Mutating a minibinder against ParB from Luteitalea

An arginine on one of the target's helices was the landmark of this site, touched by both the first and third helices of the starting binder. The target was the chromosome partitioning protein ParB from an unclassified Luteitalea, possibly just one domain of it, and the binder was a helical protein of 85 residues. All structures and outcomes here were computed, and none was checked by experiment.

Target sequence: MKTALRCLVVAALVCPSPSMAQVPGETFDALVAKVVDGDTIDVRRAGGHATIRIRLDGIDTPERGEPFSSAATRFTRAESFGRTVRVRGTDVDRYGRLVARVTREGADLSVSLVRAGLACVYRKYSRDPLLLRAEAEARSAARGLWGTTPQPRCVEQAR

Starting binder sequence: MSELDRLFALSFRALIALQSALKAEPPDLKTAEKELKKFEKYAKEFSKEIKSSGLSAEDSADDEFTAKRFKKALKKAEKKLKKLQ

In silico complex, binder last:
Amino acid sequence: MKTALRCLVVAALVCPSPSMAQVPGETFDALVAKVVDGDTIDVRRAGGHATIRIRLDGIDTPERGEPFSSAATRFTRAESFGRTVRVRGTDVDRYGRLVARVTREGADLSVSLVRAGLACVYRKYSRDPLLLRAEAEARSAARGLWGTTPQPRCVEQAR
Amino acid sequence: MSELDRLFALSFRALIALQSALKAEPPDLKTAEKELKKFEKYAKEFSKEIKSSGLSAEDSADDEFTAKRFKKALKKAEKKLKKLQ
């Protein structure tokens, strides 16, 4: 690989592949190297050194200083940190993060957070029936956010 | 992974399983009793760990709020389980 060539080669197929880190629609396995907050993790692909920042697709967790912000972060860390997860990229956001669904042992992390009442479904970007059903369950059980208000701040921001 | 992270996750897993058992048709009373005991244990340990963690009041405020929510959920589940027996 001649990354130093900076895509000068007529065989553009060897052009540095930033797409390996940020291609929507790609599915890959990665180690969770850091949990930044409830809906943001850093991963490293098998055999790679680059860190990819993942924004969990379809959800929004409480911001720092809001009720359950630490709880959401702790949940994500307990479910994913130091483990290999499957990442399915769906988009790249305006901050350069890979928007993705993340699964481990068949469990979707976005769905798990919503079911726990630690995230809202971000309806501007998702109409996933699994997320909507998980949110209805959390509301019905008054879990997390739903035990304090029917209108958490993350629902208002998602509009 | 910190001890607070572990105790939080164990508490929430038990709570979800407890609530699912209570909502089952018919209610799964054996599972509900089992998960209630787990939830009570882990939620109490979570509360103790917050205090022993050495965090300032500001740094632990969200965890203390979560611990309060666990206590409320425990009381609600105990009451519901008693009614179903």

The arginine was target R74. Binder helix 1 ran from there across target F75, A116 and L118 toward R143 and S140. Binder helix 3 lay against the target's P67 to S70 stretch and the loop carrying G147 and T148. Each design was made from the best one so far, called the baseline, and compared with it. All mutations were in the binder.

Design 1. Q19V and S20R were made together, and computed binding went down sharply. Both positions were in helix 1, where Q19 had hydrogen-bonded to target R143 and S20 had made no lasting contact. The mutant could not be placed on the target with confidence, so its contacts were unknown. A valine side chain cannot form that hydrogen bond, and the new arginine added positive charge near an arginine-rich surface. Either could have been responsible, and the starting design remained the baseline.

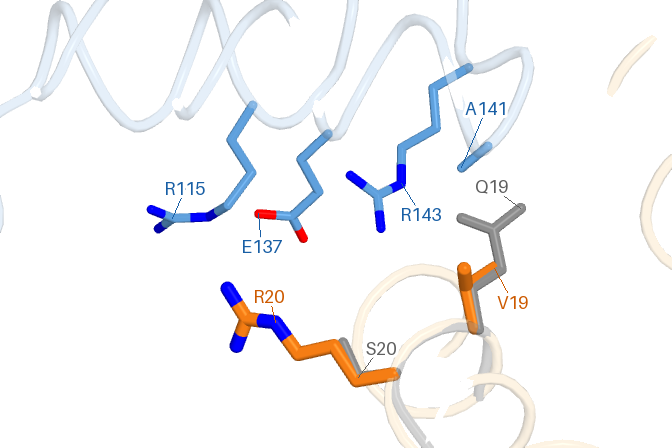
Q19V and S20R overlaid on the earlier design's pose near target R115, E137, A141 and R143, with old side chains in gray, new ones in orange and target residues in blue. Dashes in these pictures mark polar contacts in a single prediction; the text goes by what most predictions agree on, which may be fewer bonds.

Design 2. With D5K, computed binding fell steeply. Binder D5, near the start of helix 1, had rested against target R74 and R77 and formed salt bridges with both. The lysine version gave no reliable complex. The likely reason was the charge reversal, which removed the partner of those arginines and offered them another positive group instead. The mutation was dropped.

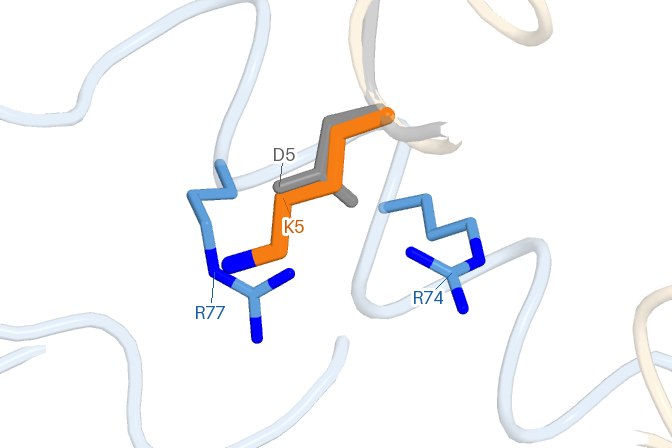
D5K superimposed on the earlier design's pose, beside target R74 and R77.

Design 3. A24E left computed binding about where it was. Binder position 24 lay in the loop after helix 1, and neither alanine nor glutamate made a persistent contact with the target. An acid might seem a good match for so basic a site, but this one apparently had no partner within reach. The baseline kept its alanine.

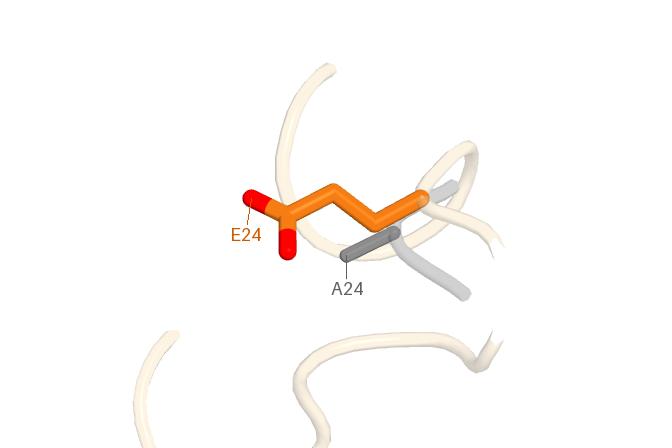
A24E, with no target residue near enough to be drawn.

Design 4. The mutation I16D brought a large drop in computed binding. Binder I16, midway along helix 1, had sat against target A116 and R143, and the model found no convincing arrangement for the mutant. Although an arginine was close by, the position seemed to call for nonpolar bulk. An arginine's long stem can serve as a packing surface, and a short, charged aspartate would cover it poorly while being costly to bury against an alanine. I16 stayed.

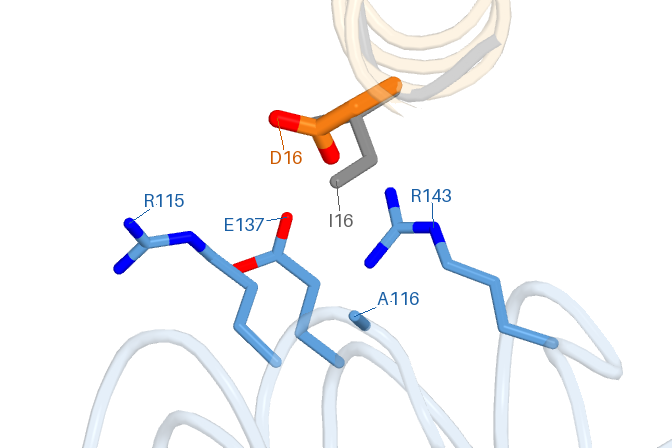
I16D laid onto the earlier design's pose, among target R115, A116, E137 and R143.

Design 5. After R69E, computed binding was essentially unchanged. In helix 3, binder R69 had touched target F68, G147 and T148 and hydrogen-bonded to the G147 backbone. Glutamate retained only the contact with F68, and binder D62 also lost touch with target P67. That a charge reversal and these losses mattered so little suggested that the arginine had contributed little overall. The baseline did not change.

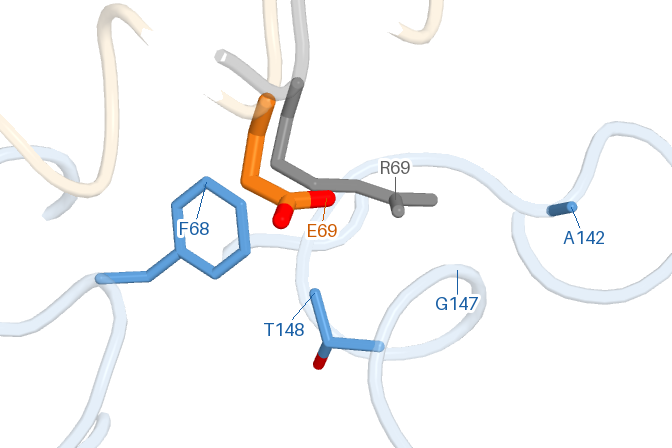
R69E with target F68, A142, G147 and T148.

Design 6. D62K sent computed binding far down. Binder D62, in helix 3, had nestled against target P67, F68 and S70, with hydrogen bonds to the backbone of F68, S69 and S70 and to the S70 side chain. This resembled a helix cap, in which a carboxylate accepts hydrogen bonds from exposed backbone NH groups at the start of a helix. Lysine is longer, positive and unable to accept such bonds, which probably explained why no trustworthy complex emerged. The aspartate was retained.

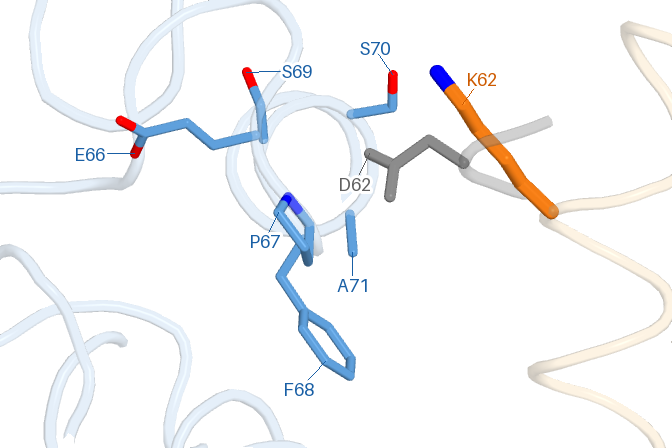
D62K beside target E66, P67, F68, S69, S70 and A71.

Design 7. Q19I was tried alone, and computed binding dropped heavily. The hydrogen bond from binder Q19 to target R143 was not possible with isoleucine, and the mutant's position on the target was uncertain. This showed that replacing Q19 with a branched, nonpolar residue could cause a large predicted loss without the S20R of design 1. The position appeared to need a polar tip, although the branched shape may also have fitted badly. The baseline stood.

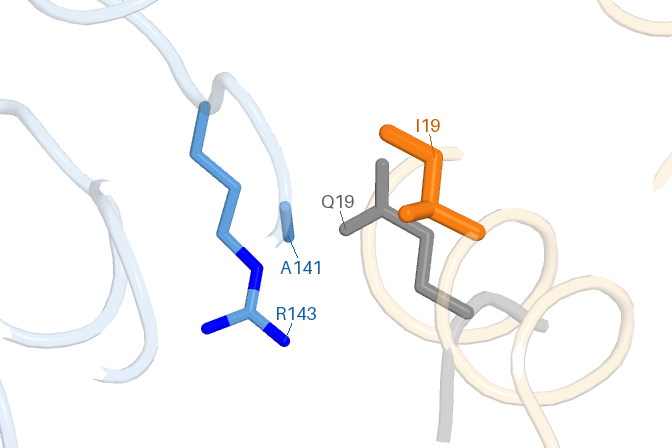
Q19I next to target A141 and R143.

Design 8. Pairing D5V with K23D drove computed binding down by a wide margin. The mutations lay at opposite ends of helix 1, where D5 had formed salt bridges with target R74 and R77 and K23 had hydrogen-bonded to target S140. No dependable complex was predicted. Valine removed the charge facing the arginines, in keeping with design 2, while aspartate may have been too short to reach S140. Their shares of the loss could not be separated, and both were discarded.

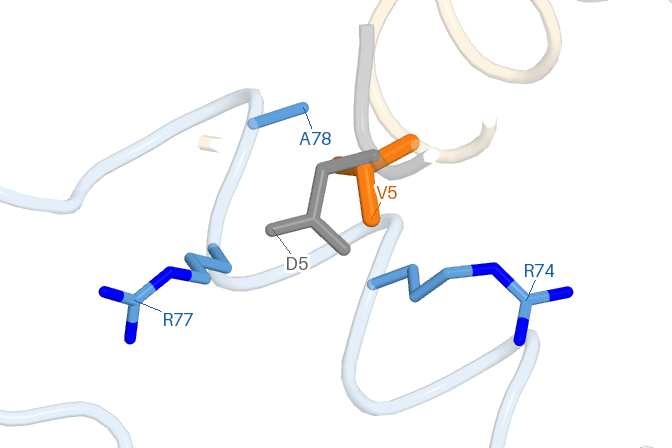
D5V with target R74, R77 and A78.

Design 9. A43V and R69Q went in together, and computed binding went up. Binder position 43, in helix 2, made no regular target contact as either alanine or valine. Q69 still lay against target F68 and T148 but gave up the contact and backbone hydrogen bond with G147, and binder D62 again lost P67. These contacts did not explain the gain. Valine might have helped the binder's own packing, or a neutral residue might have suited position 69 better, but neither mutation was tested alone. This design became the baseline, carrying both forward.

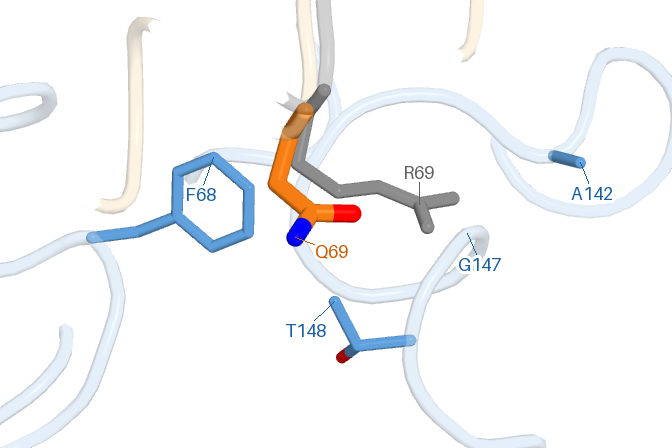
R69Q near target F68, A142, G147 and T148.

Design 10. Computed binding went down severely with L4R and D5E. At the start of helix 1, L4 had leaned on target R74, next to the salt bridges from D5 to target R74 and R77. The double mutant could not be docked with any certainty. Arginine at position 4 would have put a positive charge against R74, while glutamate preserved the acid but lengthened it, perhaps spoiling the geometry. Whether D5E alone would be tolerated remained open, and neither mutation was kept.

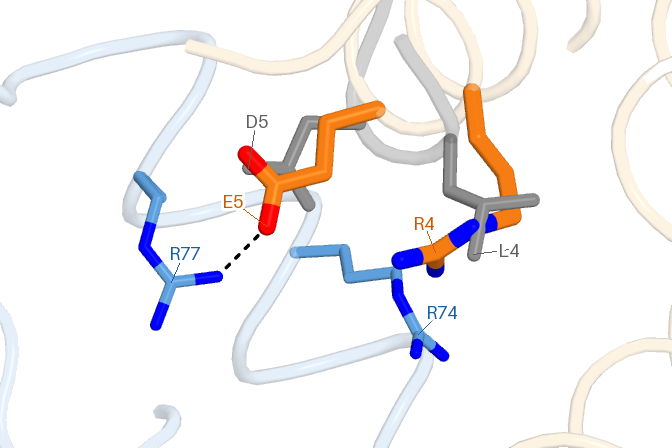
L4R and D5E facing target R74 and R77.

Design 11. The combination of Q19N and F65K also lowered computed binding greatly. Q19 had supplied the hydrogen bond from helix 1 to target R143, and F65 in helix 3 had covered target P67, F68 and T148. The prediction did not settle on a credible complex. Asparagine kept the amide but may have fallen short of R143, and lysine replaced a ring well suited to proline and phenylalanine neighbours with a flexible, charged chain. Either or both could have mattered. The baseline was still design 9.

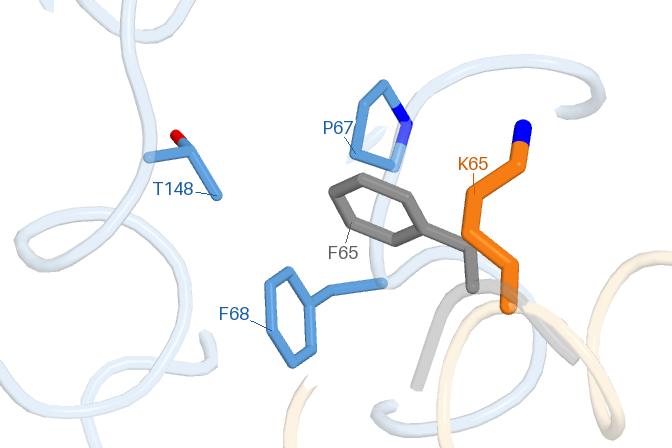
F65K against target P67, F68 and T148.

Design 12. D63N took computed binding a long way down. Binder D63, in helix 3, had formed a salt bridge with target R74, and the similarly sized but neutral asparagine made only a hydrogen bond to it. The neighbouring binder D62 also lost its hydrogen bonds to the backbone of target F68 and S69. The charge at position 63 therefore seemed to matter both for holding R74 and for keeping D62 seated. The mutation was set aside.

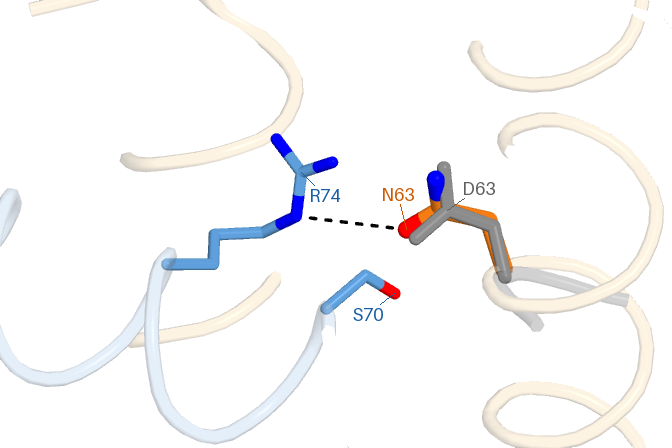
D63N with target S70 and R74.

Design 13. With Q69Y, computed binding rose. Binder Q69 had touched target F68 and T148. Tyrosine kept F68, exchanged T148 for G144 and formed a hydrogen bond to the G144 backbone. Its ring plausibly offered F68 a broader surface than arginine, glutamate or glutamine had, while its hydroxyl could reach the target loop. A backbone hydrogen bond was unlikely to be the whole explanation, since R69 had made one too. Y69 joined V43 in the new baseline.

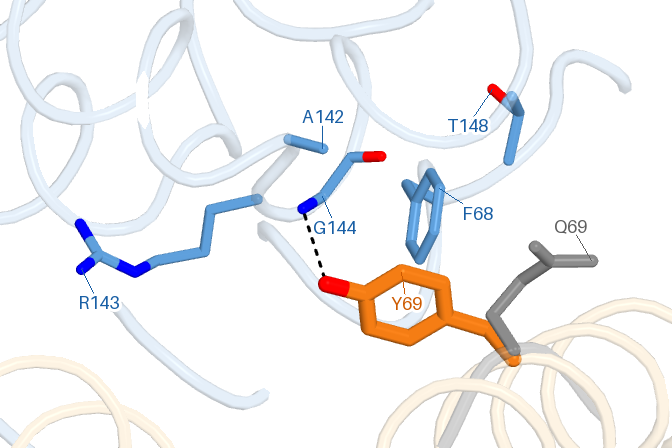
Q69Y among target F68, A142, R143, G144 and T148.

Design 14. D62V moved computed binding down. In the baseline, binder D62 had hydrogen-bonded to the backbone of target F68, S69 and S70 and rested against F68 and S70. Valine merely touched S70. As with lysine in design 6, the side chain could not accept hydrogen bonds, which supported the idea that capping the target helix was this position's role. The baseline remained design 13.

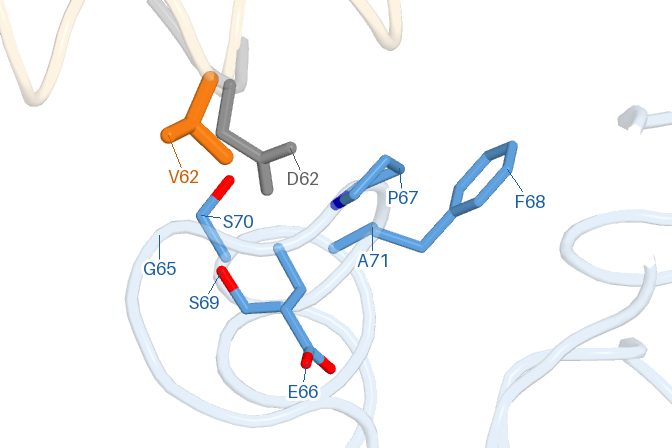
D62V alongside the target stretch from G65 to A71.

Design 15. F8V raised computed binding substantially. In helix 1, binder F8 had contacted target A71, R74, F75 and L118, whereas the smaller valine reached only A71 and R74. Other contacts along the helix shifted: binder F12 gained target F75 and lost R143, and binder L15 came to rest on R143. Binder R13 also ended up near the like-charged target R104, which did not prevent the gain. One reading was that the bulky ring had kept helix 1 from settling, and that removing it let F12 take over the contact with F75. The mutation was kept.

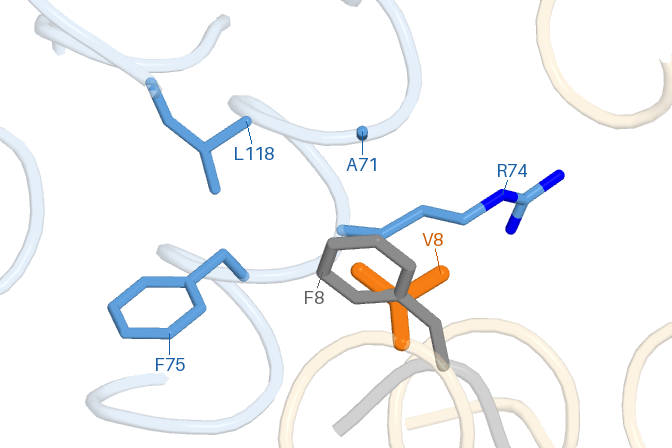
F8V with target A71, R74, F75 and L118.

Design 15 was the best overall. It differed from the start by F8V, A43V and R69Y, its computed binding was far higher, and its interface was predicted with confidence.

Final binder sequence: MSELDRLVALSFRALIALQSALKAEPPDLKTAEKELKKFEKYVKEFSKEIKSSGLSAEDSADDEFTAKYFKKALKKAEKKLKKLQ

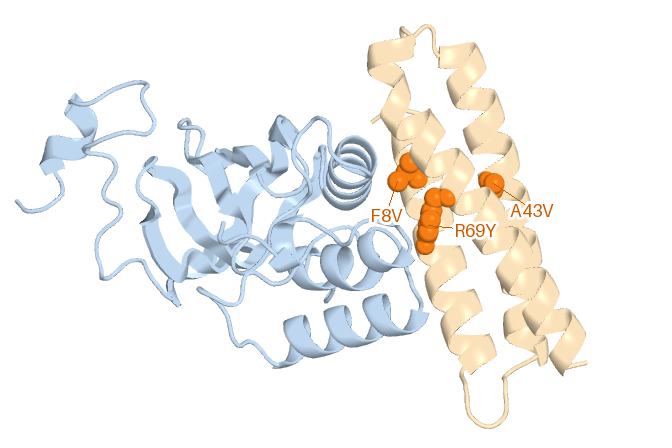
The whole final complex, with the target in pale blue, the binder in pale orange and the side chains that differ from the start as orange spheres.

For this target, the predictions favored acids placed precisely on the binder: D5 facing target R74 and R77, D63 facing R74, and D62 capping the backbone from target F68 to S70. Along helix 1, they favored a small nonpolar valine over phenylalanine at position 8, nonpolar bulk at 16 against target A116 and R143, and a polar glutamine at 19 reaching R143. In helix 3, they favored tyrosine at 69, lying on target F68 and hydrogen-bonding to the loop around G144.

Other positions were less certain. Binder F12 covered target F68, F75, A116 and L118 in the final model, and R13 paired with target E79, but neither was mutated. Binder L4, K23, V43 and F65 were tested only alongside other mutations. The predictions argued against reversing the charge at binder positions 5 or 62, neutralizing 62 or 63, putting an acid at 16, and placing a branched nonpolar residue at 19. They showed no benefit from an extra acid away from the interface, and at position 8 they favored the side chain that touched less of the target.